Scientist: The target is a bacterial N-acetyltransferase: MEIKRGDYWLTDQKEKMDLSVIHSLLTSVYWAEGRSFETVKLSVENSYCLALFHKTQQIGFARVITDYCTLAYLCDVFILPQFQGQGLGKWLIQNVLNSDRLKAVQKFMLATGDAHGLYAQFGFGRLKHPEIYMELKK

The starting antibody Fv, with each chain numbered sequentially, is: VH: EVQLQQSGAELVRAGSSVKMSCKASGYEITGRNINWVKQRPGQGLEWIGYIHPFDDSAKYNEKFKGKTTLTVDKSSSTAYMQLRSLTSEDSAVYFCARWPGIGFGPNDNYWGQGTTLTVSS VL: DISMTQGTSSLSARLGDRVTISCRASQDIFFFLNWYQQKPDGTVSLLIYYAPVLQSGVPSRFSGSGSGTDYSLTISTLEQEDIATYFCQQPRRSPYTFGGGTKLEIK

Backbone model:
Amino acid sequence: MEIKRGDYWLTDQKEKMDLSVIHSLLTSVYWAEGRSFETVKLSVENSYCLALFHKTQQIGFARVITDYCTLAYLCDVFILPQFQGQGLGKWLIQNVLNSDRLKAVQKFMLATGDAHGLYAQFGFGRLKHPEIYMELKK
Amino acid sequence: EVQLQQSGAELVRAGSSVKMSCKASGYEITGRNINWVKQRPGQGLEWIGYIHPFDDSAKYNEKFKGKTTLTVDKSSSTAYMQLRSLTSEDSAVYFCARWPGIGFGPNDNYWGQGTTLTVSS
Amino acid sequence: DISMTQGTSSLSARLGDRVTISCRASQDIFFFLNWYQQKPDGTVSLLIYYAPVLQSGVPSRFSGSGSGTDYSLTISTLEQEDIATYFCQQPRRSPYTFGGGTKLEIK
Repeated sequence: MEIKRGDYWLTDQKEKMDLSVIHSLLTSVYWAEGRSFETVKLSVENSYCLALFHKTQQIGFARVITDYCTLAYLCDVFILPQFQGQGLGKWLIQNVLNSDRLKAVQKFMLATGDAHGLYAQFGFGRLKHPEIYMELKK
Repeated sequence: EVQLQQSGAELVRAGSSVKMSCKASGYEITGRNINWVKQRPGQGLEWIGYIHPFDDSAKYNEKFKGKTTLTVDKSSSTAYMQLRSLTSEDSAVYFCARWPGIGFGPNDNYWGQGTTLTVSS
Repeated sequence: DISMTQGTSSLSARLGDRVTISCRASQDIFFFLNWYQQKPDGTVSLLIYYAPVLQSGVPSRFSGSGSGTDYSLTISTLEQEDIATYFCQQPRRSPYTFGGGTKLEIK
């Protein structure tokens, strides 16, 4: 898949994604700090990904942990700060949600500390039953 | 308006401990680390570590691991830094700060006013 | 660790001059470069982040540029209120290191 909007374009073709840029940007956030290049590579290989470009430069990324048919977990979403404020974040998320690869998925989940307003525009809401979710932290 | 307000100046004896605070006020401060920075007279700025208010995870500059403990009280929106086994080299101004990340949340970037610590022998 | 080096520790200029302060990283920091202003009263504020992005409320006479390991802060027309110490910082990899600072004075 390749979708254009002026000099901006989106692709889900992993061979076109810049793993060095992805690694550099992800390891600037607290939950991914210290994540190895090999871990980033494996996570990209084993997920559905959408990359955002301006001309030849990768400027954004989104990753979906999924089996393509039941559940999708949206994570690792970023756009370089100098490209924010132009509707590109909405465009990236819209194309993740509308991807033909994910058309069978009925439930999308994510976690955000500070972007609730953005995701609410796409129909994300608080968990209806948060009490049924558990985690094990190793 | 988001502000980081730090506790007042401290004068303490060498060998003791001190705990200083950094209170966030205004709107919610979720999604961003609270960093701590040291500035000694005649020396530059030095990153101590951060704490993330969401899950209390902390990361330290190795230079400060045995010296410092970072905590946060989410109910009061207050971050704390404890310094232990104080020496004269700990005399400095200490800042808490939030700077930009690459996420989509509000890009509020603030430094506290600083807390001056003087360690007497 | 990524070390940050500012070209000079102090700089004198006249009102109205164009001033450029340099900052070099020991390795590529991929535009992860912030500029801070510390006023004489000790107040620290963000001017520029991620290399060229001007912080909201900062006068347009301030600009940032650079890539890779070499970055700069420019004040196009120096004003009295710009007397301060300027620090660069890389927020790319912990420990998040700062340059040594450049003290700017009016001559």

Colleague: All structures and binding outcomes here are predictions drawn from modeled interfaces, not measurements.

Scientist: What does the first candidate, heavy I102V/F104Y, do?

Colleague: It is expected to reduce affinity. It shortens one CDR-H3 side chain and adds a hydroxyl to another. Neither it nor the starting antibody has a reliable placement on the target, so contacts cannot explain the drop.

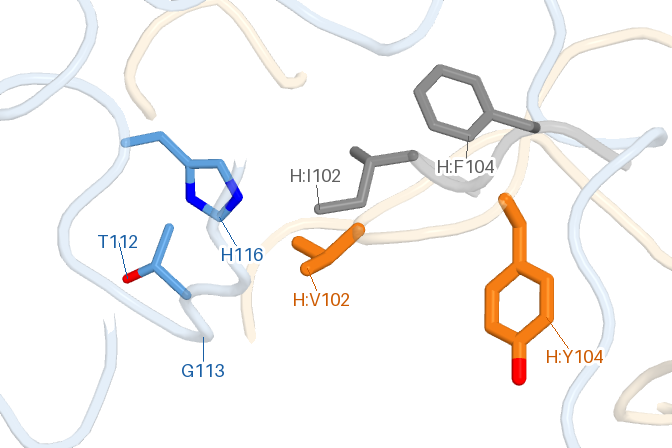
Heavy I102V/F104Y near target Thr112, Gly113 and His116, with the old binder laid onto the new pose, old side chains gray, new ones orange and target residues blue. The close-ups each come from a single predicted structure, whose polar contacts are dashed; the description keeps to bonds found in a majority of the models.

Scientist: What about heavy G105S/light F30Y?

Colleague: This pair is also expected to reduce affinity. Serine restricts a flexible CDR-H3 position and tyrosine makes CDR-L1 more polar, but the binding geometry remains uncertain.

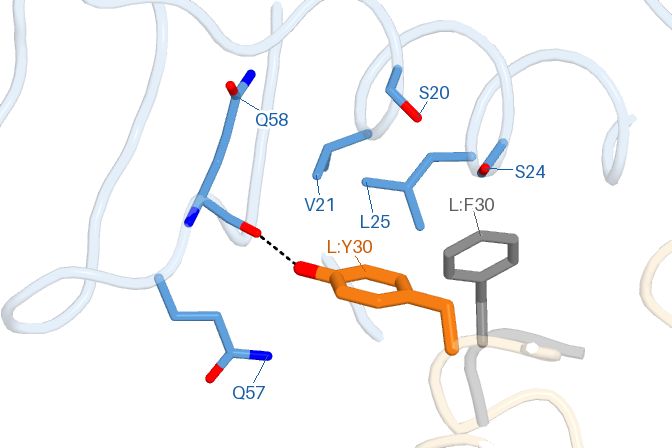
Light F30Y near target Ser20, Val21, Ser24 and Leu25.

Scientist: And light Y50V/Y96L?

Colleague: Affinity is expected to fall. Aromatic rings in CDR-L2 and CDR-L3 give way to smaller aliphatic groups, with no dependable contacts to compare.

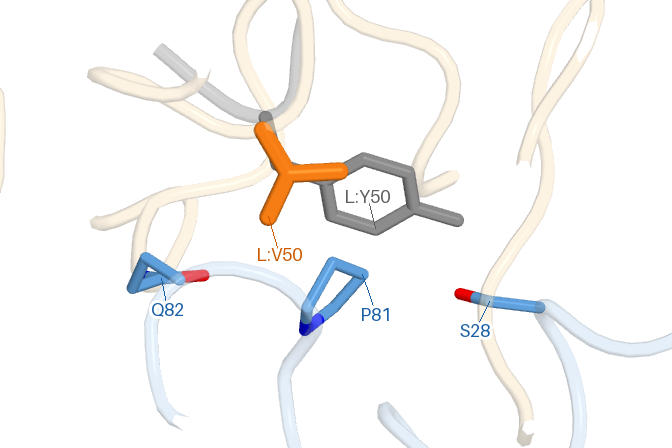
Light Y50V near target Ser28, Pro81 and Gln82.

Scientist: How does heavy D55V/F104T fare?

Colleague: The expected effect is reduced affinity. CDR-H2 loses a charge and CDR-H3 trades a ring for a small polar group, while the antibody's position stays unresolved.

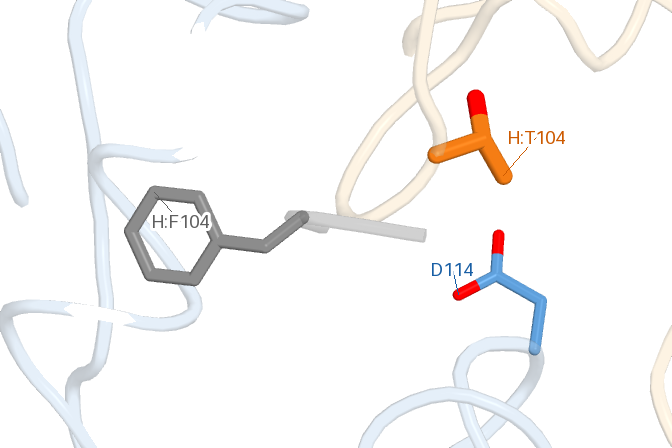
Heavy F104T near target Asp114, with the old binder laid onto the new pose.

Scientist: What happens with heavy H52N/light Y96W?

Colleague: It is expected to reduce affinity. Asparagine keeps hydrogen-bonding capacity in CDR-H2 and tryptophan enlarges the CDR-L3 ring, but no trustworthy pose emerges.

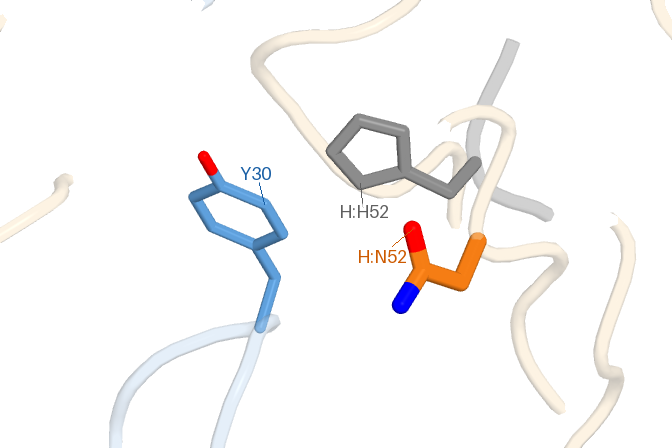
Heavy H52N near target Tyr30.

Scientist: What about heavy R32T/F104L/light Y96F?

Colleague: Together they are expected to lower affinity. They remove a CDR-H1 charge, a CDR-H3 ring and a CDR-L3 hydroxyl, and the uncertain structure cannot say which matters.

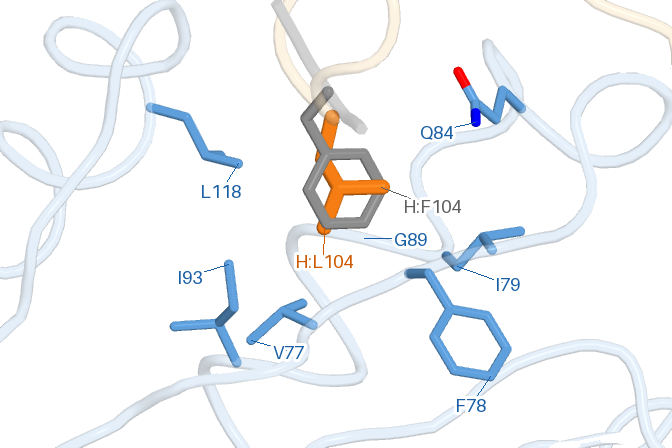
Heavy F104L near target Val77, Phe78, Ile93 and Leu118.

Scientist: And heavy Y50T/light F30L?

Colleague: Affinity is expected to stay about the same. Rings disappear from CDR-H2 and CDR-L1, though without a settled pose that says little about their roles. The parent sequence is still the starting one.

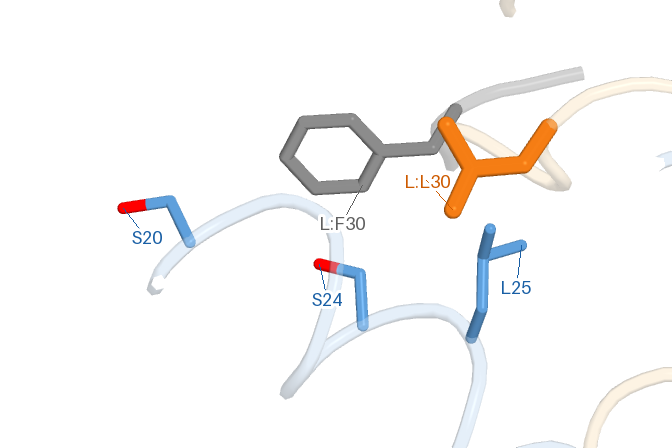
Light F30L near target Ser20, Ser24 and Leu25.

Scientist: How about light Y50R/Y96F?

Colleague: That is expected to reduce affinity, with the placement again too uncertain to interpret. CDR-L2 gains a positive charge and CDR-L3 loses a hydroxyl.

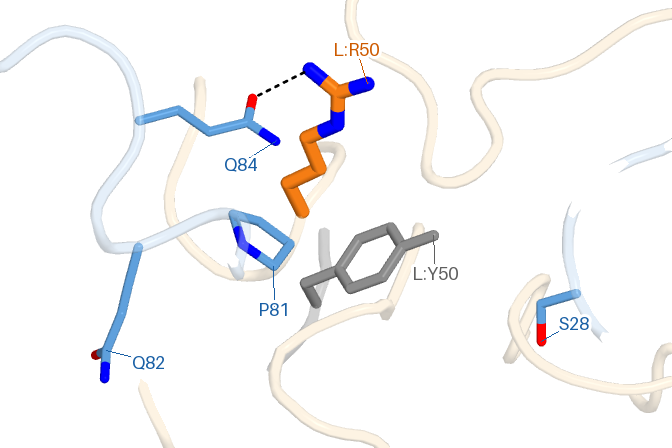
Light Y50R near target Ser28, Pro81, Gln82 and Gln84.

Scientist: What comes of heavy D55M/F104V/light Y50I?

Colleague: Reduced affinity is expected. All three new side chains are hydrophobic, but that is not enough here to give a well-defined complex.

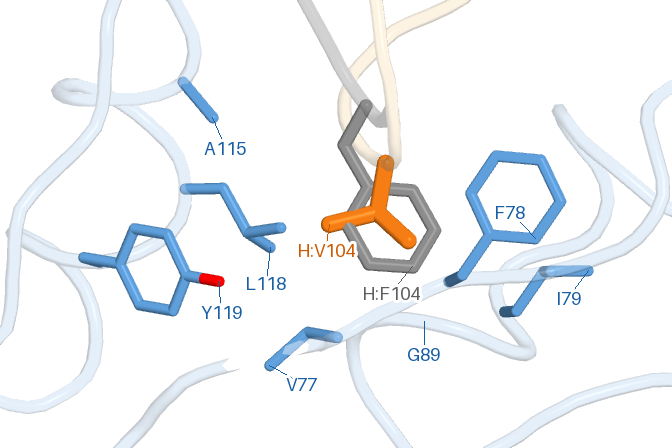
Heavy F104V near target Val77, Phe78, Leu118 and Tyr119.

Scientist: And heavy G101E/G105E?

Colleague: This candidate is expected to enhance affinity and becomes the parent sequence. It has a credible pose, although heavy Glu101 makes no lasting contact and heavy Glu105 only grazes target Gln84, Gly85 and Leu118. Replacing two glycines may restrict CDR-H3 to a useful shape, but that is an inference, and neither mutation appears alone.

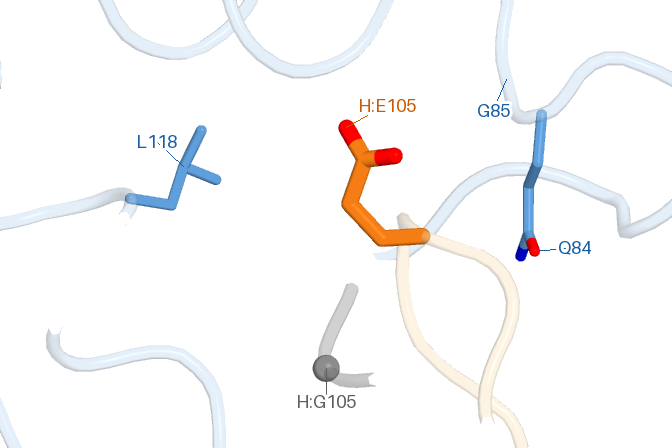
Heavy G105E near target Gln84, Gly85 and Leu118, with the old binder laid onto the new pose.

Scientist: What does heavy I102L/F104I do to that parent sequence?

Colleague: It is expected to enhance affinity greatly, and both mutations carry forward. Heavy Leu102 rests against target Leu25, Val29 and Phe78, as the isoleucine did. Heavy Phe104 lay against target Val77, Phe78, Ile79, Ile93, Leu118 and Tyr119, whereas Ile104 meets Val77, Gly89, Ile93 and Leu118. Heavy Glu105 now settles against target Leu118, and light Arg93 gains a hydrogen bond to target Thr27.

The new pair may fit these hydrophobic surfaces better and let the loop seat differently. Smaller is not automatically better, since the candidates with leucine, valine or threonine at heavy 104 lose ground, albeit with other partner mutations and without the glutamates.

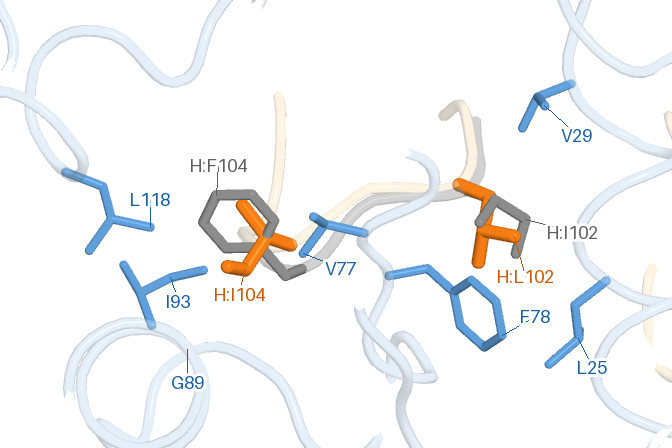
Heavy I102L/F104I among target Leu25, Val29, Val77, Phe78, Gly89, Ile93 and Leu118.

Scientist: What about heavy N33Y/E105T?

Colleague: It is expected to reduce affinity, so the parent sequence stays. In CDR-H1, Tyr33 leans on target Tyr30, which Asn33 only brushed, and heavy Thr105 keeps the contact with target Leu118. Heavy Asn107 gains a hydrogen bond to target Asp114, and light Phe31 reaches target Leu25 and Leu80. The bond from light Arg93 to target Thr27 is lost, but the contacts do not clearly account for the decline.

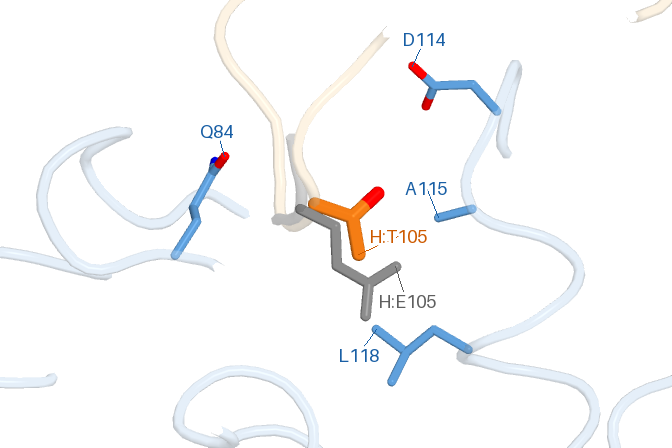
Heavy E105T near target Gln84, Asp114, Ala115 and Leu118.

Scientist: And heavy F54Y/P106W/light S94F?

Colleague: Affinity is expected to drop sharply, and the pose is no longer reliable. In the parent sequence, heavy Phe54 skims target Tyr30, heavy Pro106 sits against target Gln84 and Gly85, and light Ser94 hydrogen-bonds to target Glu33. Phenylalanine cannot make that side-chain bond, and tryptophan replaces a compact, loop-constraining proline with a bulky ring. Either could contribute, though the three mutations cannot be separated.

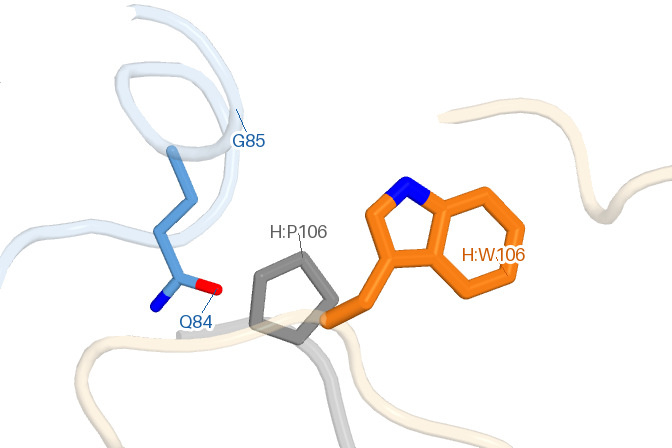
Heavy P106W near target Gln84 and Gly85.

Scientist: How does heavy D55Y/L102R/light Y96P fare?

Colleague: It is expected to reduce affinity severely, again leaving the placement uncertain. Heavy Asp55 had a salt bridge with target Lys137, which tyrosine cannot form. Arginine brings a charge to where heavy Leu102 met the nonpolar target Leu25, Val29 and Phe78. Light Tyr96 made only glancing contact with target Glu33, but proline could distort CDR-L3. All three are plausible causes.

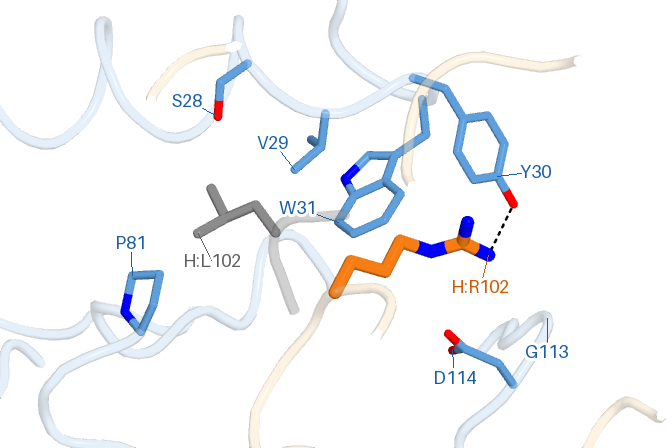
Heavy L102R near target Ser28, Val29, Tyr30 and Trp31.

Scientist: What about heavy E28G/I29V/light P52N?

Colleague: Enhanced affinity is expected, making this the new parent sequence. The two CDR-H1 positions have no persistent target contact before or after. Light Pro52 had none either, but Asn52 hydrogen-bonds to target Gln82, a natural pairing of amides. Light Tyr50 gains packing against target Leu80 and Gln82, and heavy Thr30 against target Asp114, while heavy Lys59 loses its packing on target Glu33. The new bond may help, but so may subtle reshaping of either loop.

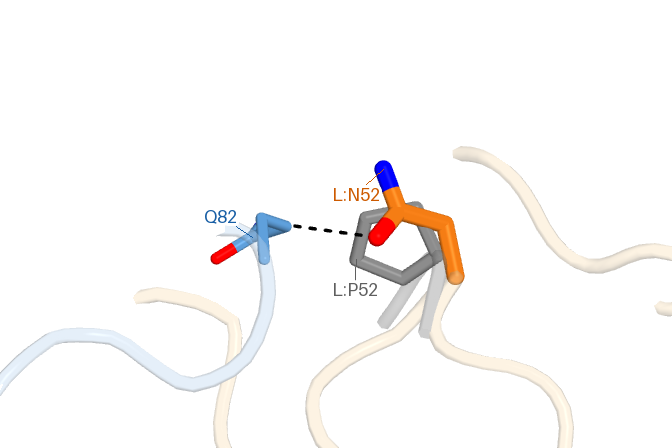
Light P52N beside target Gln82.

Scientist: And heavy H52L/F54R?

Colleague: Affinity is expected to be essentially unchanged, so neither is kept. Heavy His52 both hydrogen-bonds to and packs against target Tyr30, and leucine retains only the packing. Heavy Phe54 has no consistent contact in this parent sequence, and Arg54 merely brushes target Ala111, Thr112 and Gly113. A new hydrogen bond from light Arg92 to target Ser28 might offset the lost one.

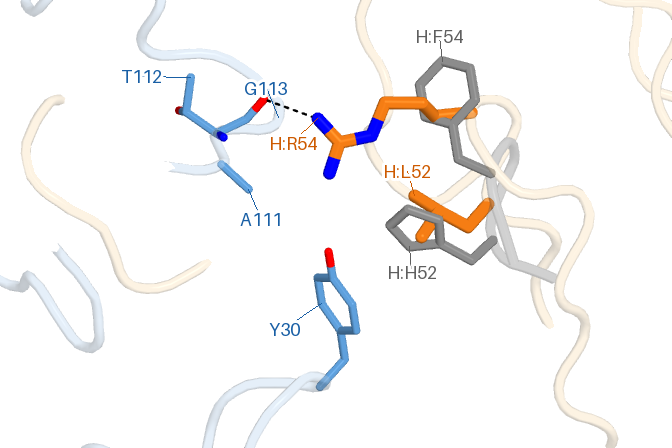
Heavy H52L/F54R near target Tyr30, Ala111, Thr112 and Gly113.

Scientist: What happens with heavy H52L/N109S/light P91S?

Colleague: Little change in affinity is expected, and the parent sequence stands. Heavy Leu52 again keeps the packing on target Tyr30 without the hydrogen bond. Heavy 109 has no stable contact as either residue, and light 91 just grazes target Ser28 either way. Light Arg92 again bonds to target Ser28, while heavy Thr30 loses target Asp114 and heavy Gly31 loses its backbone bond to target Gly113. Both Leu52 candidates suggest that the histidine's hydrogen bond is dispensable.

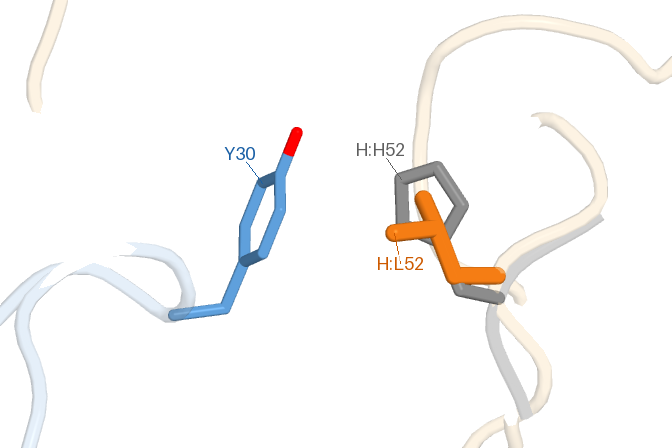
Heavy H52L beside target Tyr30.

Scientist: Which sequence is best overall?

Colleague: The one carrying heavy E28G/I29V/G101E/I102L/F104I/G105E/light P52N. It has a confidently modeled interface and is expected to bind far more tightly than the start: VH: EVQLQQSGAELVRAGSSVKMSCKASGYGVTGRNINWVKQRPGQGLEWIGYIHPFDDSAKYNEKFKGKTTLTVDKSSSTAYMQLRSLTSEDSAVYFCARWPELGIEPNDNYWGQGTTLTVSS VL: DISMTQGTSSLSARLGDRVTISCRASQDIFFFLNWYQQKPDGTVSLLIYYANVLQSGVPSRFSGSGSGTDYSLTISTLEQEDIATYFCQQPRRSPYTFGGGTKLEIK

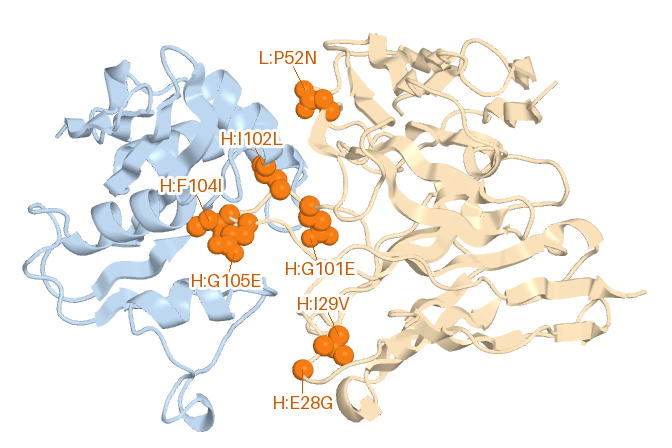
The whole final complex, with the target pale blue, the binder pale orange and side chains that differ from the start as orange spheres.

Scientist: So what does this target want from a binder?

Colleague: The predictions favor a CDR-H3 that presents aliphatic side chains to hydrophobic patches: heavy Leu102 on target Leu25, Val29 and Phe78, and heavy Ile104 on target Val77, Gly89, Ile93 and Leu118. Between them, the backbone of heavy Gly103 hydrogen-bonds to target Ile79 and Gln84, the latter also touching heavy Pro106. The glutamates at heavy 101 and 105 are favored as a pair, perhaps for loop shape.

Around that center, the models favor aromatic packing from the light chain, with Phe30 and Phe32 against target Ser24, Leu25 and Ser28, and Tyr49 and Tyr50 along target Leu80 to Gln82. Light Asn52 supplies an amide partner for target Gln82. Target Asp114 takes a salt bridge from heavy Arg32 and a hydrogen bond from heavy Asn107, while target Glu33 pairs with heavy Lys59 and light Ser94. Target Tyr30 accepts packing from histidine or leucine at heavy 52.

The predictions disfavor the combinations that put a charge at heavy 102, or bulky rings at heavy 106 and light 94, though none of those mutations is isolated. They also caution against choosing mutations simply because they add contacts.